# Designing a nanobody against a PNPLA domain-containing protein

The target is a PNPLA domain-containing protein from Oscillospiraceae, possibly a single domain of it: MKIGVALSGSGPGAQAAYAFADELMRCSVKIDLLSVTSLAAVSCMLWAKGLEPEEIHELMTLLEASHTPACGLRQIEKMGVFSPGAGCPLAVNSADIATGVTVIHTDQFHSDAWNLKTCPLAGNERAALIAAVSPYRDSPPLELDGMRLCDFSVRYGCPFFPLRMNAAEKILSVSFAGGASPAQIASSSLASLTGKNADLHYTVHLDDPEDPAGQIRNFVQENIVQIYHKMLF

The starting nanobody, numbered sequentially rather than by an antibody scheme, is: QVQLVESGGGLVQAGGSLRLSCTASGRTFSDAIMAWFRQAPGKEREFLATVSWSNGRSYYMDSVKGRFTISRDKGKNTVYLQMDSLKPEDTAVYYCTALLSEDPDTNYWGQGTQVTVSS

Every structure and every effect on binding described here is a computed prediction, not a measurement.

## Y59Q

The Y59Q variant is predicted to bind far worse than the parent sequence. In the parent, Y59 of the nanobody's CDR2 rests against target residues Y228, L232 and F233. With glutamine there, the model cannot place the nanobody reliably. A flexible, polar amide is presumably a poor substitute for a broad ring among these aromatic and aliphatic side chains.

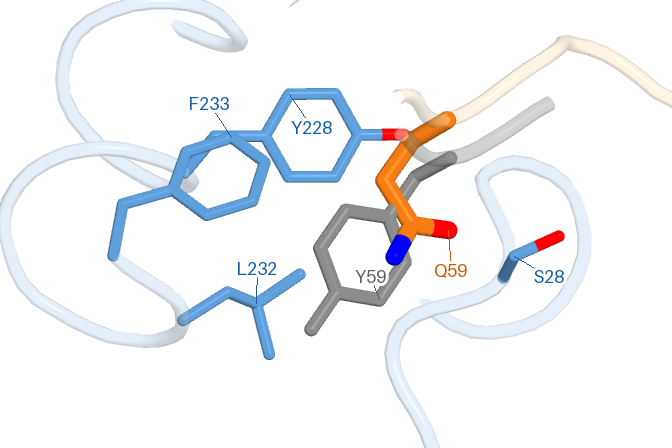
Y59Q beside target S28, Y228, L232 and F233, with the old side chain in gray, the new one in orange and the target's residues in blue. Here and below, any dashes link polar atoms that lie close in one sampled model; the discussion ignores those that don't recur across predictions.

## S52E + L99V

Introduce S52E + L99V and the result is a steep decline in predicted binding. In the parent, S52 in CDR2 touches target F233, and L99 in CDR3 lies against target V225 and H229. The variant has no dependable pose. Glutamate may bring an unwelcome charge to the phenyl ring, or valine may be too short to replace leucine; the two effects cannot be separated.

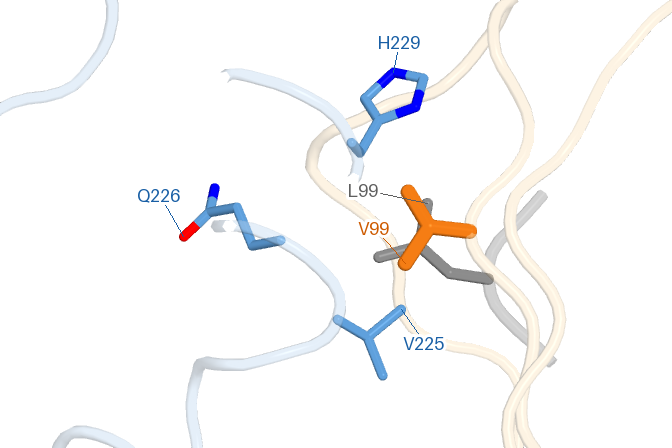
L99V with target V225, Q226 and H229.

## V51F + L99Q

The expected effect of V51F + L99Q is much weaker binding. The parent's V51, in CDR2, only grazes target F233, while L99 covers target V225 and H229. No convincing complex emerges for the variant. Phenylalanine may be too bulky for position 51, and glutamine would put a polar group beside the target's valine, so either change could be responsible.

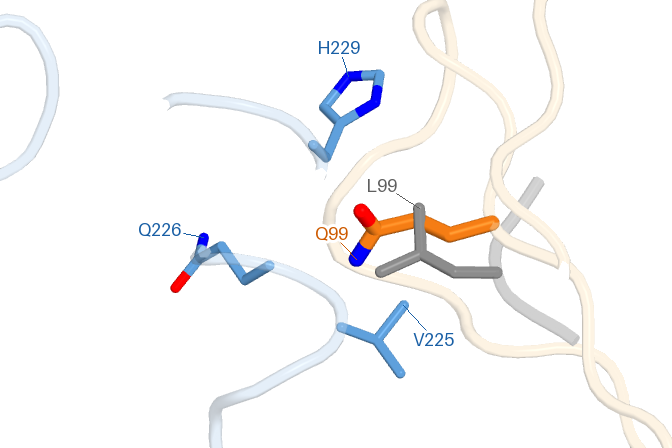
L99Q with target V225, Q226 and H229.

## T50S + L99H

By prediction, T50S + L99H makes a worse binder. T50, in the parent's CDR2, meets target Y228 and F233, and serine lacks its methyl group. Histidine at 99 offers target V225 and H229 a more polar partner than leucine does. The variant's pose is uncertain, so lost nonpolar contact at either position is only a plausible explanation.

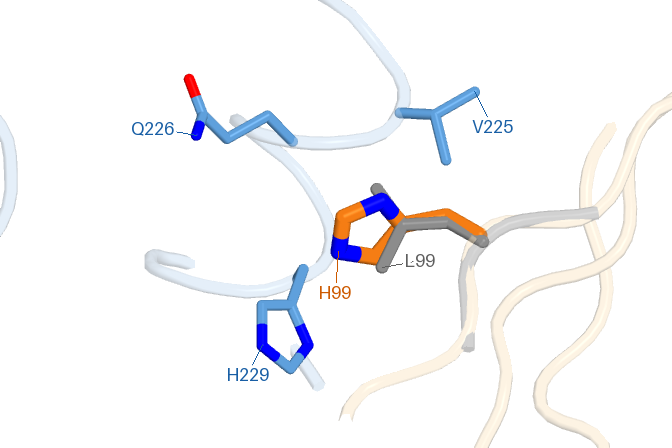
L99H with target V225, Q226 and H229, the variant superimposed on the parent's pose.

## L99Y + P104V

Compared with the parent sequence, L99Y + P104V is predicted to bind about equally well. Tyrosine keeps leucine's contacts with target V225 and H229. Farther along CDR3, P104 brushes target H229, whereas valine makes no lasting contact. Position 99 evidently has room for a ring, and a large, mostly nonpolar side chain may be what matters there. The parent stays unchanged.

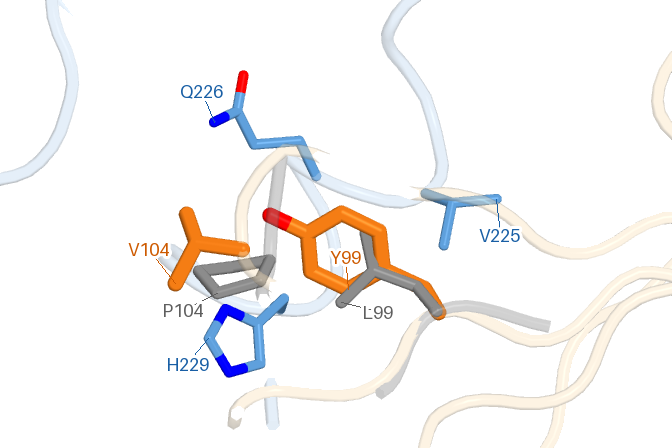
L99Y + P104V with target V225, Q226 and H229.

## T106I + N107L

With T106I + N107L, predicted binding improves. Both positions lie in CDR3. Neither threonine nor isoleucine at 106 holds a contact with the target. N107 only skims target E222, but leucine settles against target V225, pairing two hydrophobic side chains. That contact is a reasonable explanation, although neither change is tested alone. Both pass into the parent sequence.

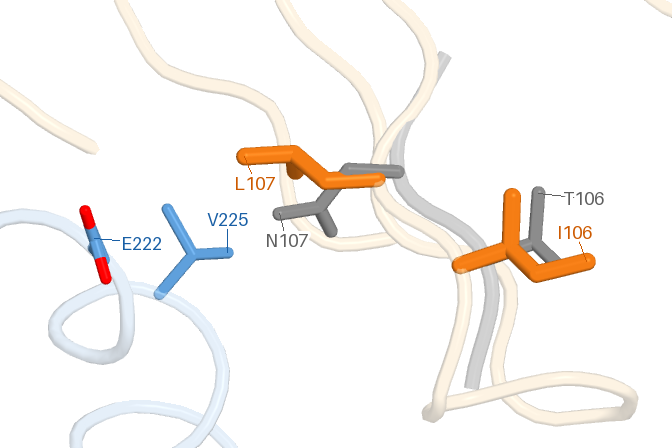
T106I + N107L with target E222 and V225.

## I33V

The modelled effect of I33V is stronger binding. This CDR1 residue meets target V225, H229 and F233 both before and after the change, so the contacts do not explain the gain. Valine keeps isoleucine's branched shape with one carbon fewer, which may fit the space more comfortably. The parent now carries V33.

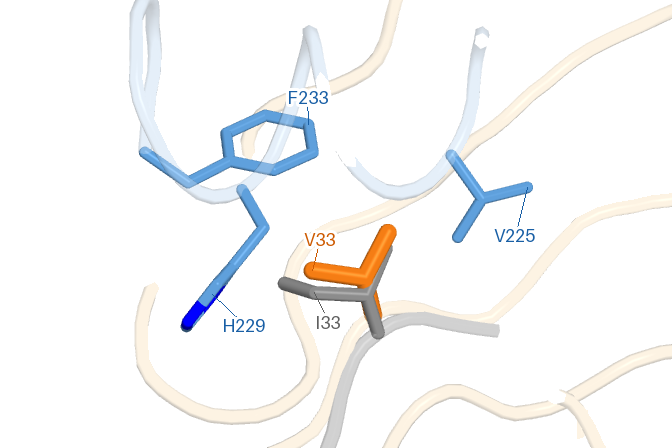
I33V with target V225, H229 and F233.

## S52V + Y59V

S52V + Y59V is expected to be a far poorer binder. The parent's S52 adjoins target F233, and its Y59 spans target Y228, L232 and F233. The variant finds no reliable position on the target. Together with Y59Q, this suggests that 59 needs tyrosine's size and flat face, which even hydrophobic valine lacks. Crowding at 52 could also contribute.

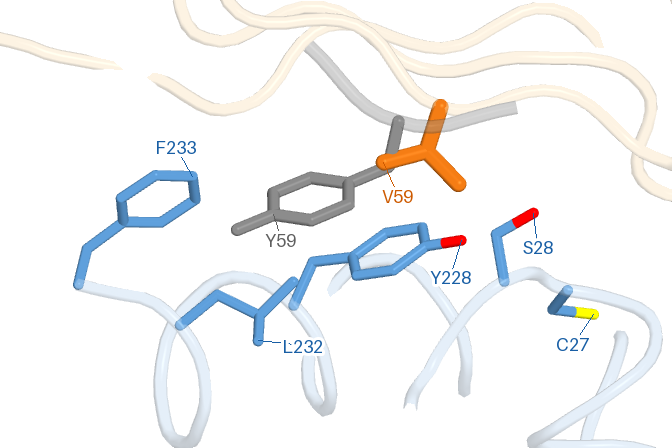
Y59V with target C27, S28, Y228, L232 and F233.

## S52T + R57I

Set against the parent sequence, S52T + R57I is predicted to bind much worse. Both parent residues are in CDR2 and touch target F233, and R57 also hydrogen-bonds to the backbone of target L232. The model gives no trustworthy arrangement for the variant. Isoleucine's side chain cannot make that bond, and threonine adds a branch where space may be tight. Each replacement of S52 so far accompanies a large predicted loss, but always alongside another change.

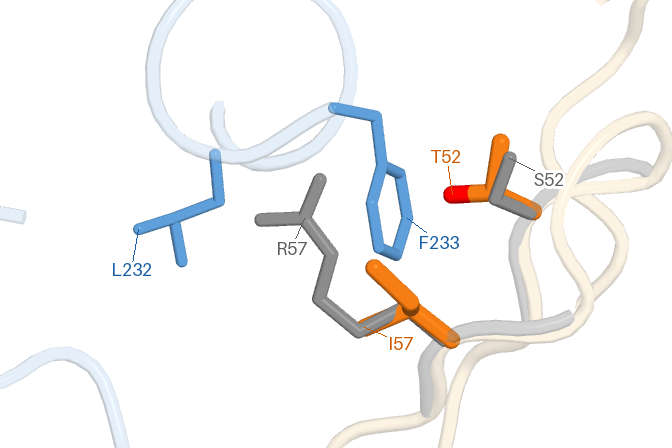
S52T + R57I with target L232 and F233, the variant superimposed on the parent's pose.

## V33T + R57K

Make the changes V33T + R57K and the prediction is improved binding. Threonine, close to valine in shape, keeps the contacts with target V225, H229 and F233 and adds a hydrogen bond to H229. Lysine still touches target F233 but gives up the bond to L232, which therefore seems dispensable.

In CDR3, S101 gains a hydrogen bond to target H229, while P104 gains a backbone hydrogen bond to target Q226 and a contact with target K230. Framework D62 stops packing against target R26. The added polar bonds may account for the improvement, though it cannot be assigned to one change. Both are carried forward.

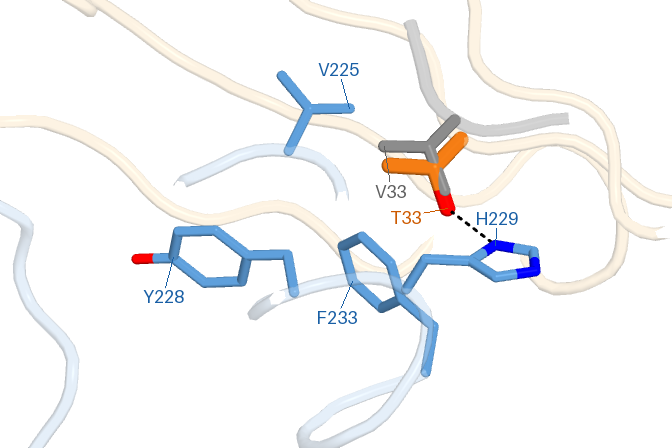
V33T with target V225, Y228, H229 and F233.

## T50F + S101R

The predicted consequence of T50F + S101R is a sharp weakening of binding. In the parent, T50 sits against target Y228 and F233, and S101 hydrogen-bonds to target H229. The variant has no well-defined pose. A phenyl ring may overfill the space at 50, and a long, charged arginine may be unable to reproduce serine's short-range bond.

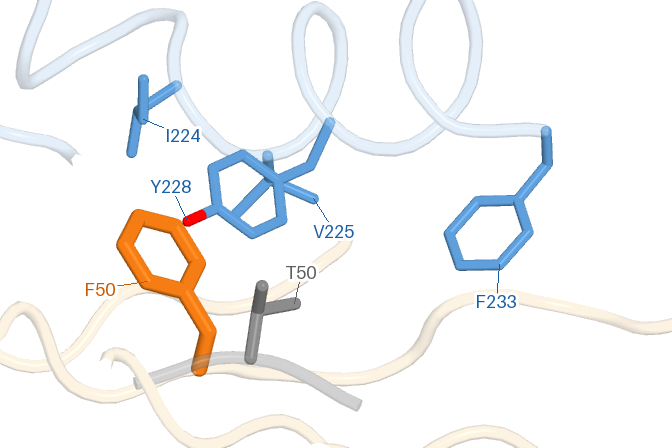
T50F with target I224, V225, Y228 and F233.

## T28D + T50I

According to the model, T28D + T50I is a better binder. The nanobody's position 28, in CDR1, has no persistent target contact as either residue. Isoleucine at 50 retains target Y228 and F233 and also reaches V225. A medium-sized hydrophobic side chain plausibly fills this space better than serine or threonine, without phenylalanine's bulk, although T28D may contribute indirectly.

Other contacts shift too. The nanobody's Y59 trades target L232 for target S28, and D62 again packs against target R26, while F47 leaves target Y228 and K57 leaves target F233. Both changes join the parent sequence.

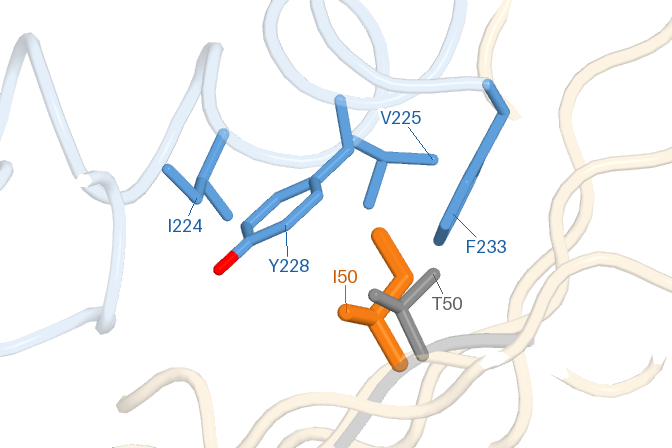
T50I with target I224, V225, Y228 and F233.

## P104G

When P104G is compared with the parent sequence, its predicted binding is essentially equivalent. P104 makes a backbone hydrogen bond to target Q226, whereas glycine has no stable contact. That bond, and proline's rigidity, appear to count for little, consistent with the earlier neutral variant containing P104V. The parent keeps proline.

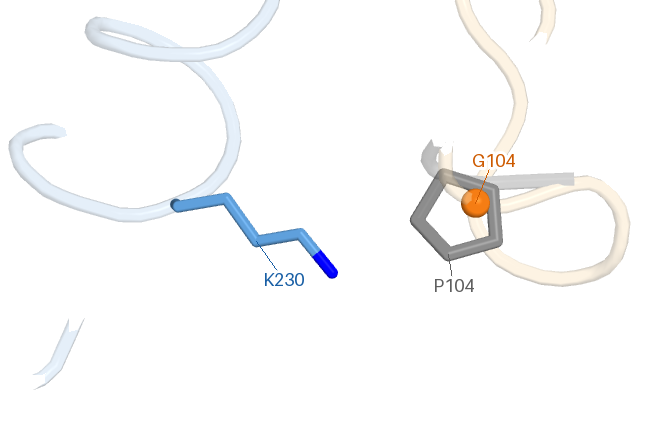
P104G with target K230.

## I50F + L100T

Introducing I50F + L100T brings a large fall in predicted binding. The parent's I50 nestles among target V225, Y228 and F233, while L100 in CDR3 makes only glancing contact with target H229. The variant cannot be placed with confidence. Phenylalanine at 50 now appears in two strongly disfavored variants with different second changes, which points to crowding without ruling out a cost from L100T.

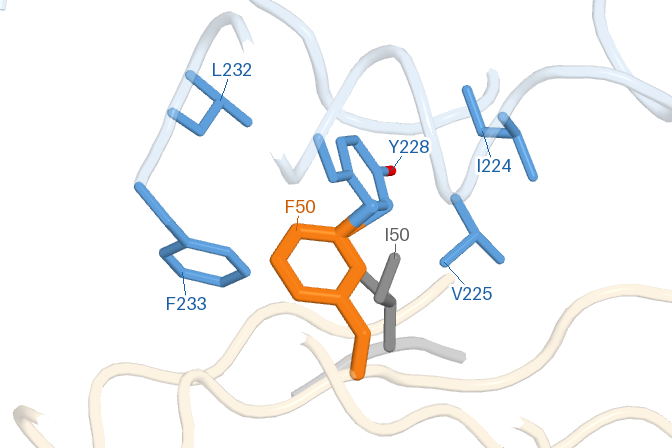
I50F with target I224, V225, Y228, L232 and F233.

## The final design

The best design combines T28D + I33T + T50I + R57K + T106I + N107L. It has a confidently modelled interface and is predicted to bind far better than the starting nanobody.

Its sequence is: QVQLVESGGGLVQAGGSLRLSCTASGRDFSDATMAWFRQAPGKEREFLAIVSWSNGKSYYMDSVKGRFTISRDKGKNTVYLQMDSLKPEDTAVYYCTALLSEDPDILYWGQGTQVTVSS

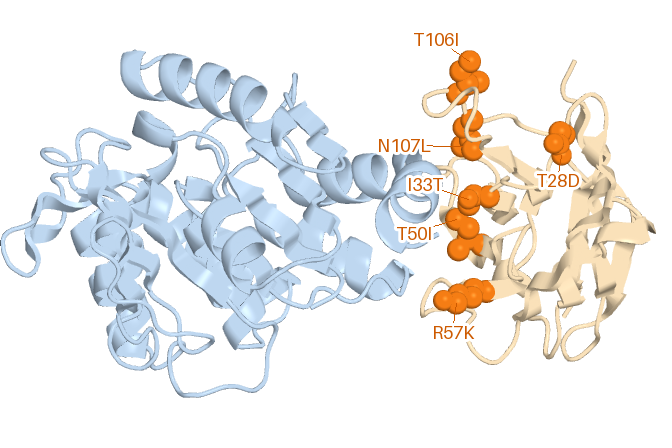
The final complex, with the target in pale blue, the nanobody in pale orange and the side chains that differ from the start as orange spheres.

## What this target wants from a binder

The predictions favor close, mostly nonpolar coverage of the target's helical V225, Y228 and H229 and its loop residue F233. On the nanobody, that means tyrosine at 59, a medium-sized hydrophobe such as isoleucine at 50, leucine or tyrosine at 99, and leucine at 107. Position 33 suits a compact branched residue, with threonine also able to hydrogen-bond to target H229, as S101 does. Of these preferences, only Y59 over glutamine and V33 over isoleucine rest on single changes.

The nanobody's framework supplies the rest of the modelled interface, though no variant tests it. F37 and F47 cover target I224, M61 lies against target R26 and C27, and Y60, D62 and K65 make hydrogen bonds to target R26 or S28.

The predictions argue most directly against losing the ring at 59. More tentatively, they disfavor phenylalanine or serine at 50, anything larger than serine at 52, isoleucine at 57, arginine at 101, and valine, glutamine or histidine at 99. Position 104 appears tolerant of change.